# Side-chain swaps in a nanobody against UPF0235 protein CJD35_18490

The nanobody studied here covers a patch of strands and loops on the bacterial UPF0235 protein CJD35_18490. This surface offers exposed backbone, aspartates in the loops, some nonpolar side chains and a group of arginines. Every structure described, like every rise, fall or lack of change in affinity, is computed rather than measured.

Target sequence: MARPKVSCPPRADILALVDGAGRLPVRVTPNASADAITLATADGILHVRTTATPEGGKANEAVLKLLAAALGQPVSALELLRGSTGRNKIVRVI

Starting nanobody: EVQLVESGGRLVRTGGSLRLSCAASGFPVSNYNMGWFRQAPGKEREVVAAILHGGGRTWHADFVKGRFTISRDNAKNTVYLQMNSLKPEDTAVYYCAAIAFFSIDGEVEVDYWGQGTQVTVSS

Predicted starting complex, target first:
Amino acid sequence: MARPKVSCPPRADILALVDGAGRLPVRVTPNASADAITLATADGILHVRTTATPEGGKANEAVLKLLAAALGQPVSALELLRGSTGRNKIVRVI
Amino acid sequence: EVQLVESGGRLVRTGGSLRLSCAASGFPVSNYNMGWFRQAPGKEREVVAAILHGGGRTWHADFVKGRFTISRDNAKNTVYLQMNSLKPEDTAVYYCAAIAFFSIDGEVEVDYWGQGTQVTVSS
């Protein structure tokens, strides 16, 4: 049996949240029971849950990996622009 | 070069109306989250309203709900704040901003600020 995919919305729905500067707003829930990506409803923020802890940049690394997989891009194509120490982050995608 | 230029601030009487304009250059306003902020003397700058990129969903702070309306005109590359039923406590410098991050929980990060326009509401 193939390993289950991380729950996430379609790639096109994630890309619709990206602004004209290629920036994707993300809110991160660390220490979650499972990895997941969900769309925000009211504020245009992508919600990312990760099992990773917030300490030592582990959540940041996990979020970039989850987003890369969801977008079909290498992790090196993504850049954390803001929020290295906070739950609200801005990731460059384009 | 990015520029945000506000206009329309002036002295008005309580109960009056104003429309503020923010002319943007260097980027299309439709592709970025935009907002209006205000700062009264001795107070911290606070977000008043925001308009999200793409479909243009809007948010308004509770203290202005029903009285202020943010909008934009993509053809003119301009964002507006219509202010009705003005009160003396609305007296402030109003700033247009290009917003990097906005959450309805109150977190905001701003890319670029305008220079501000003074609104004064007299009794």

Numbering is sequential along each chain and follows no antibody scheme. The binder's first binding loop, CDR1, meets target Gly20 and Ala21, while CDR2 reaches target Leu17, Asp19 and the loop from Thr41 to Asp43. CDR3 sets Phe101 against target Pro25, Ile45, Asn88 and Ile90, and turns acidic side chains toward the arginines. Each trial is compared with the parent, the best design so far.

## Trial 1: S103N

With S103N in CDR3, predicted affinity decreases. Binder Ser103 hydrogen-bonds to target Arg27, whereas the asparagine variant cannot be placed reliably. The longer amide may fit poorly where a small hydroxyl serves, and serine stays.

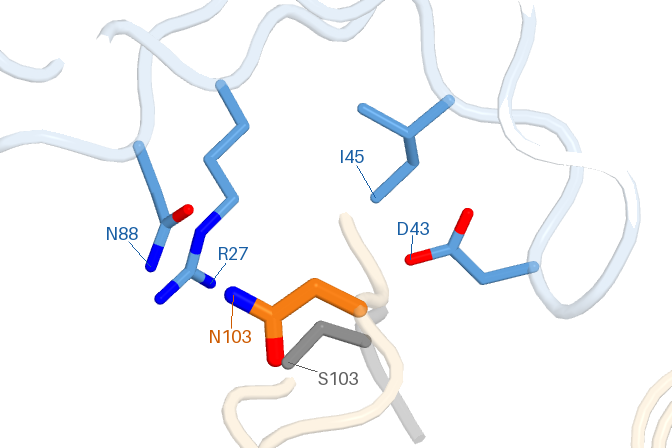
S103N is shown with the old side chain in gray, the new one in orange, and target Arg27, Asp43, Ile45 and Asn88 in blue. In every panel, a dashed line is a polar contact in that particular model; the description keeps to bonds found in a majority of the models.

## Trial 2: N31G and Y32F

Together, the CDR1 swaps N31G and Y32F are expected to enhance affinity. Binder position 31 hydrogen-bonds to target Gly20 backbone to backbone, which glycine can still do. Phe32 gives up tyrosine's hydrogen bond to the target Ala21 backbone but rests against Asp19 as well as Gly20 and Ala21. Elsewhere, binder Glu107 gains a salt bridge to target Arg27. Neither swap can be credited alone, and both enter the parent.

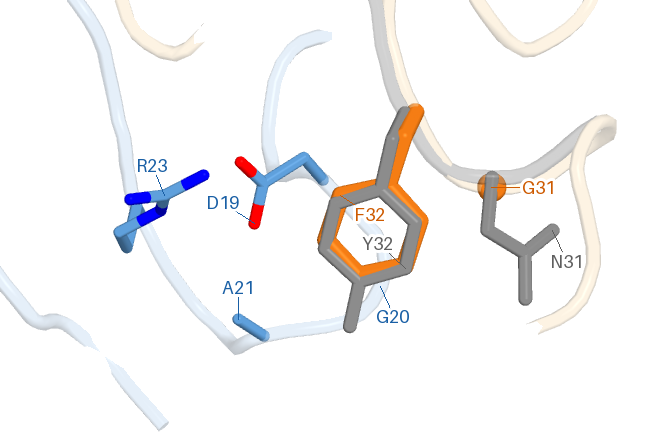
N31G and Y32F appear beside target Asp19, Gly20, Ala21 and Arg23.

## Trial 3: E107H

The CDR3 swap E107H increases predicted affinity. Glutamate forms salt bridges with target Arg27 and Arg87 and a hydrogen bond with Asn88, while histidine simply lies against Asn88. These contacts do not explain the gain, though another carboxylate so near binder Asp105 may be redundant. His107 is carried forward.

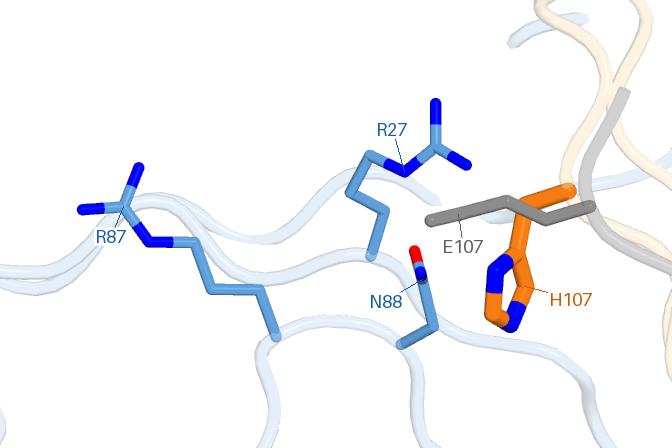
E107H is drawn with target Arg27, Arg87 and Asn88.

## Trial 4: A100Q and S103L

When CDR3 takes A100Q and S103L, predicted affinity falls sharply. Binder Ala100 only grazes target Arg23, Arg82 and Ile90, and Ser103 hydrogen-bonds to target Arg27. Both swaps add bulk, leucine lacks the hydroxyl, and the model finds no dependable arrangement. Crowding is a plausible cause. The parent is kept.

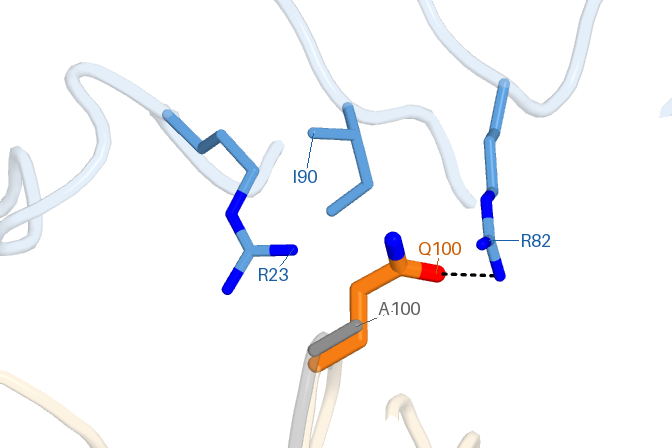
A100Q is shown near target Arg23, Arg82 and Ile90.

## Trial 5: I104R

I104R in CDR3 leaves predicted affinity about the same. Both side chains lean on target Ala42 and Asp43, although the variant lacks the parent's backbone hydrogen bond to Asp43. Arginine's aliphatic stem probably stands in for isoleucine, and no salt bridge appears despite the opposite charges. Ile104 stays.

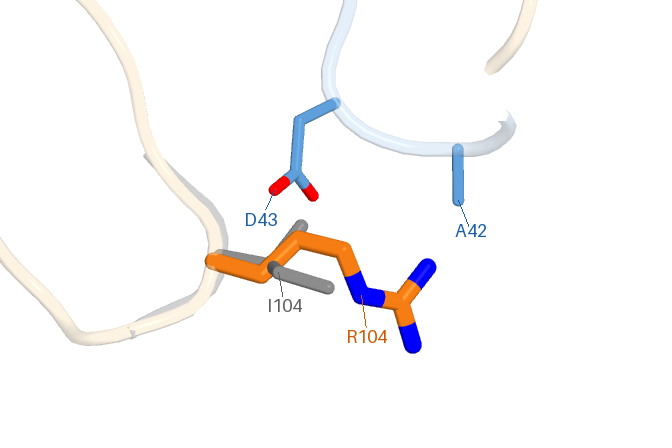
I104R appears with target Ala42 and Asp43.

## Trial 6: F32M and D111T

A binder carrying F32M and D111T is much less likely to bind, by the model. In the parent, Phe32 covers the target loop from Asp19 to Ala21, and Asp111 in CDR3 pairs with target Arg23 and Arg82. The variant has no trustworthy placement and is set aside. Losing the ring, the charge or both could be responsible.

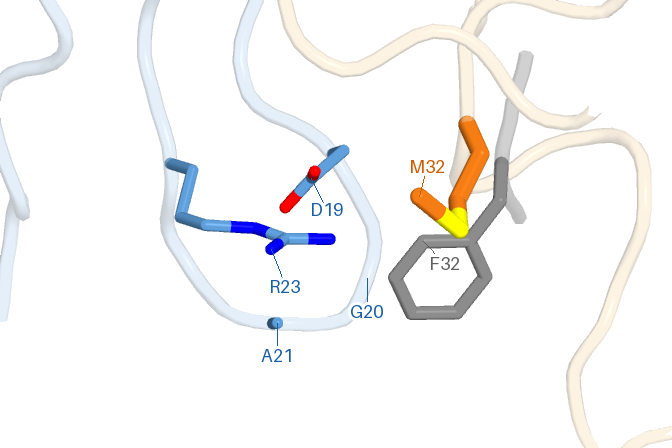
F32M is drawn beside target Asp19, Gly20, Ala21 and Arg23.

## Trial 7: L52Y and H107V

L52Y with H107V is expected to reduce affinity. In CDR2, tyrosine touches target Asp43 as leucine does. In CDR3, valine merely brushes target Arg27 and Asn88, where histidine sits against Asn88. That looser fit may outweigh new links from binder Arg57 to the target Ala42 backbone and from binder Asp105 to target Arg87, but the tyrosine could also contribute. Neither swap is kept.

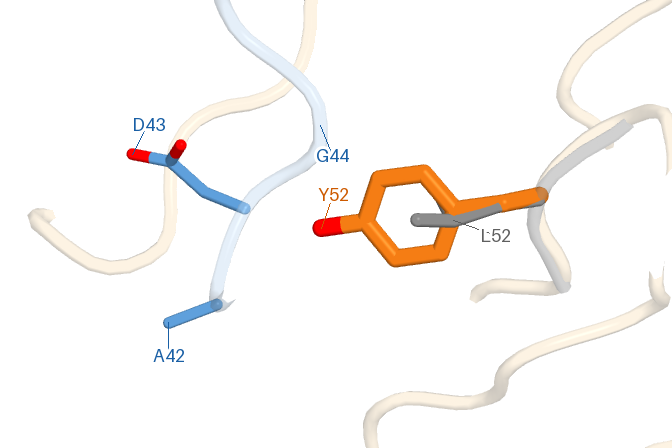
L52Y is shown with target Ala42, Asp43 and Gly44.

## Trial 8: F32L and A100Q

Combining F32L and A100Q makes predicted affinity fall steeply. Leucine removes the flat ring lying on target Asp19 to Ala21, and glutamine lengthens a small side chain beside target Arg23, Arg82 and Ile90. The new contacts are too uncertain to read. A100Q also occurs in trial 4, which makes it suspect without isolating it. The parent stands.

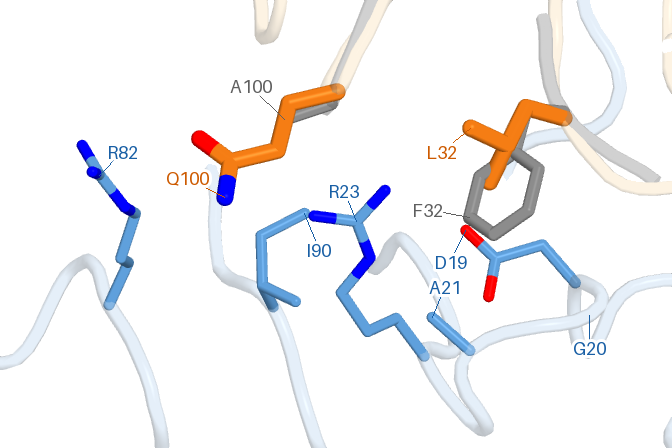
F32L and A100Q appear with target Asp19 to Ala21, Arg23, Arg82 and Ile90.

## Trial 9: R57F

R57F in CDR2 greatly decreases predicted affinity. Binder Arg57 hydrogen-bonds to the backbone of target Thr41 and lies along Ala42, while phenylalanine holds no lasting contact. The site apparently needs a long side chain with a hydrogen-bond donor at its tip, so arginine remains.

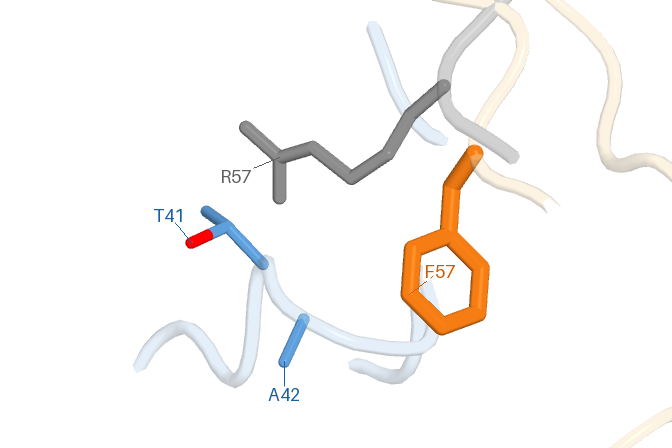
R57F is drawn with target Thr41 and Ala42.

## Trial 10: G31R and D111K

G31R and D111K together are expected to reduce affinity severely. Binder Gly31 bonds to the target Gly20 backbone and Asp111 pairs with target Arg23 and Arg82, but the model cannot settle the variant on this surface. Lysine would bring a positive charge toward those arginines, so repulsion is plausible, though Arg31 may add its own cost. Both swaps are dropped.

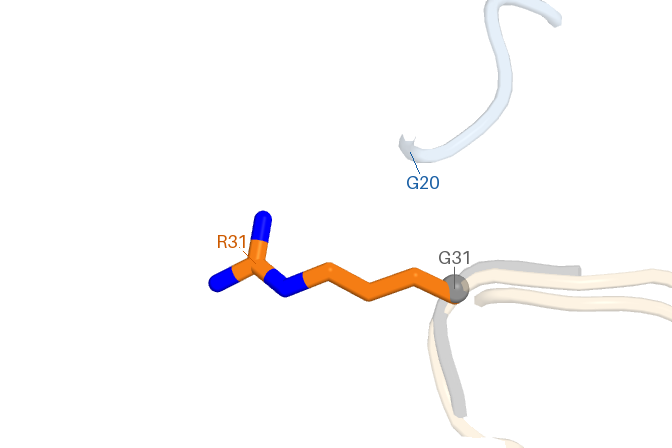
G31R is shown near target Gly20, with the variant laid onto the parent's pose.

## Trial 11: F32R

With F32R alone, predicted affinity falls far below the parent's. Phenylalanine rests on target Asp19, Gly20 and Ala21, and no reliable complex emerges with arginine. Despite its aspartate, this loop seems to suit a flat ring better than a flexible cation. Phe32 is retained.

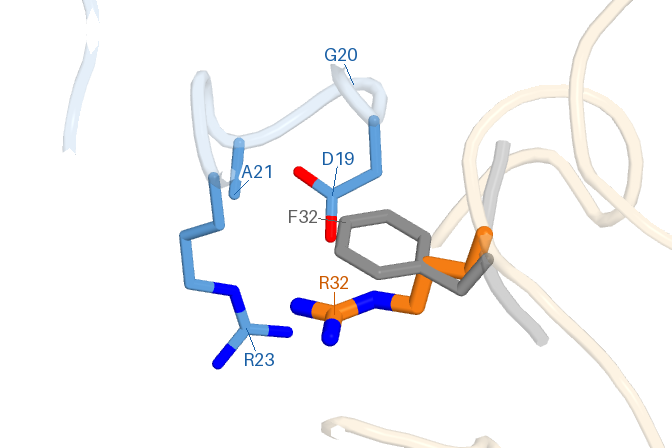
F32R appears beside target Asp19, Gly20, Ala21 and Arg23.

## Trial 12: S103T and E109R

The CDR3 pair S103T and E109R makes binding much less likely, by the model. The parent's Ser103 hydrogen-bonds to target Arg27, and its Glu109 forms a salt bridge with target Arg82. The variant's position is unresolved. Threonine keeps a hydroxyl but adds a branch, and arginine reverses a complementary charge, so either could do harm. The parent is unchanged.

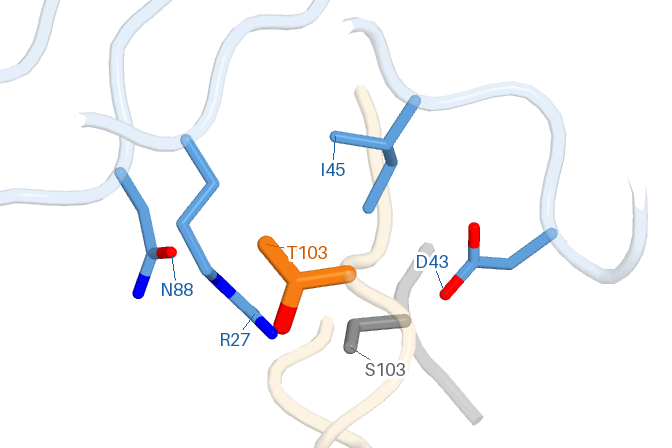
S103T, overlaid on the parent's pose, is drawn with target Arg27, Asp43, Ile45 and Asn88.

## Trial 13: L52N and H53F

After L52N and H53F in CDR2, predicted affinity decreases markedly. Binder Leu52 touches target Asp43, while His53 nestles against target Leu17 and Asp19 and hydrogen-bonds to the Leu17 backbone. Phenylalanine's ring cannot make that bond, and asparagine offers less nonpolar surface. Either loss might explain why the variant has no convincing fit, and it is discarded.

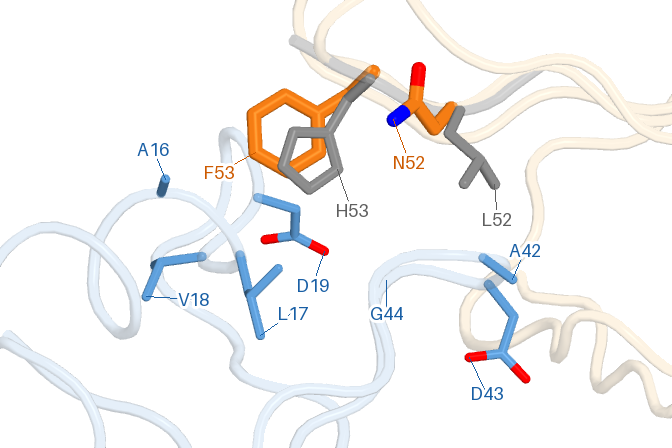
L52N and H53F are superimposed on the parent's pose beside target Ala16 to Asp19 and Ala42 to Gly44.

## Trial 14: F32R and D111S

F32R paired with D111S is expected to reduce affinity greatly. The swaps remove the ring on target Asp19 to Ala21 and the carboxylate facing target Arg23 and Arg82, leaving the complex ill defined. Because F32R is damaging by itself, this says little about Ser111. Neither is adopted.

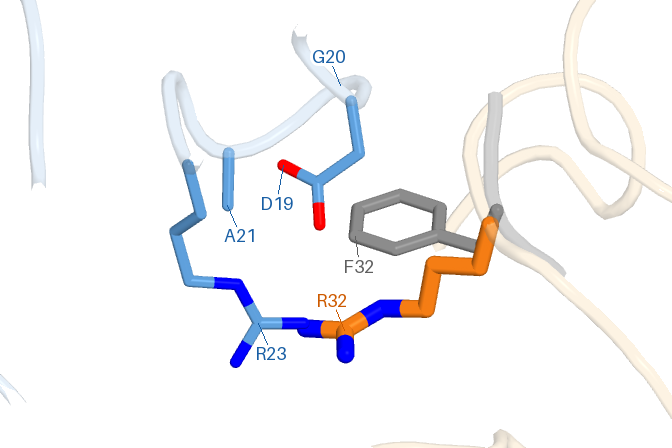
F32R is laid onto the parent's pose near target Asp19, Gly20, Ala21 and Arg23.

## Trial 15: H53Y and I104Y

H53Y and I104Y bring a large fall in predicted affinity. Binder Tyr53 keeps histidine's contacts and adds packing and a hydrogen bond to the backbone at target Val18. Binder Tyr104 still meets target Ala42 and Asp43, but the backbone hydrogen bond to Asp43 disappears, as does binder Leu52's contact there. The larger rings may disturb the fit around Asp43. The parent is kept.

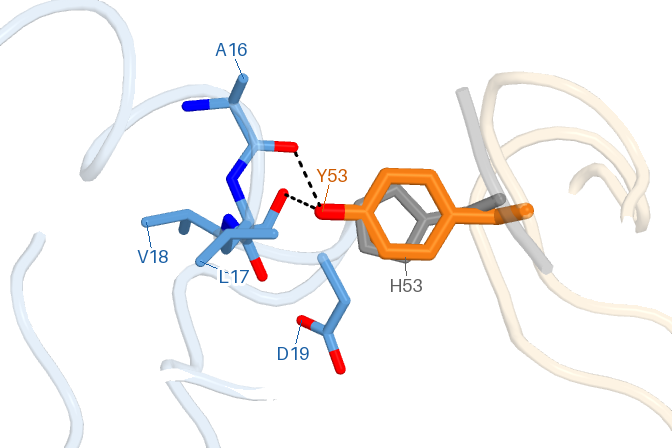
H53Y is shown with target Ala16, Leu17, Val18 and Asp19.

## Trial 16: G31H and F32Y

With G31H and F32Y in CDR1, predicted affinity decreases. Binder His31 preserves the backbone hydrogen bond to target Gly20, and Tyr32 covers target Asp19 to Ala21 as phenylalanine does. The contacts offer no explanation, and Gly31 and Phe32 stay.

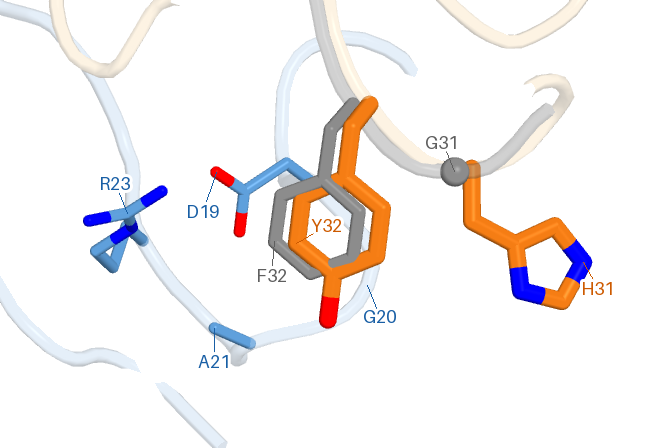
G31H and F32Y appear with target Asp19, Gly20, Ala21 and Arg23.

## Trial 17: G55R and V108I

On adding G55R in CDR2 and V108I in CDR3, predicted affinity rises. Neither position touches the target consistently before or after, so the contacts do not account for the gain. An indirect effect on loop shape is possible. Both swaps are carried forward.

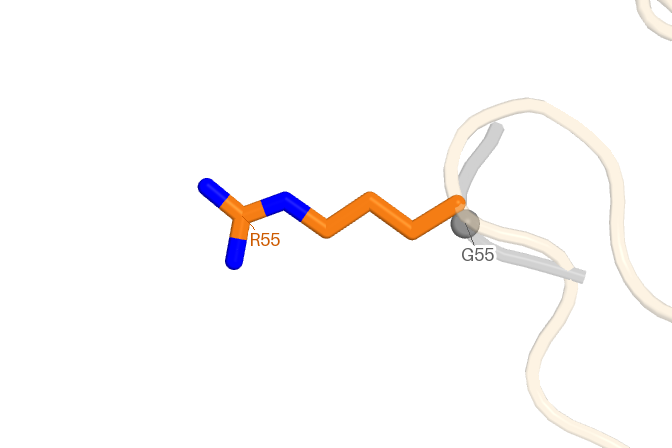
G55R is shown with no target residue close enough to draw.

## What the target wants from a binder

The best design is that of trial 17, which carries N31G, Y32F, G55R, E107H and V108I. Its predicted affinity is far above that of the start, and its interface is modelled with confidence.

Final nanobody: EVQLVESGGRLVRTGGSLRLSCAASGFPVSGFNMGWFRQAPGKEREVVAAILHGRGRTWHADFVKGRFTISRDNAKNTVYLQMNSLKPEDTAVYYCAAIAFFSIDGHIEVDYWGQGTQVTVSS

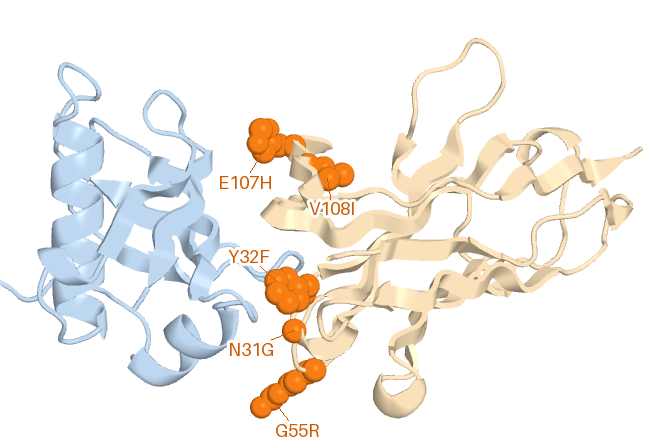
The whole final complex shows the target in pale blue, the binder in pale orange and the side chains that differ from the start as orange spheres.

Along the target's stretch from Leu17 to Ala21, the predictions favor an aromatic ring at binder position 32, best as Phe32 beside Gly31, and they retain the hydrogen-bonding His53. At the target loop from Thr41 to Asp43, they favor the long donor Arg57 on the binder, supported by packing from Leu52, Phe102 and Ile104. Position 104 also tolerates arginine.

In CDR3, the predictions favor a small hydroxyl at 103 and histidine over glutamate at 107. The untested Phe101 covers the target's nonpolar patch. Acidic side chains answer the target's arginines: binder Asp105 pairs with Arg27 and Arg87, Glu109 with Arg82, and Asp111 with Arg23 and Arg82.

The clearest swaps to avoid, by the model, are F32R, R57F and S103N, each tested alone. Paired swaps also argue, less directly, against enlarging Ala100, replacing Leu52 or His53, and removing or reversing the negative charge at 109 or 111.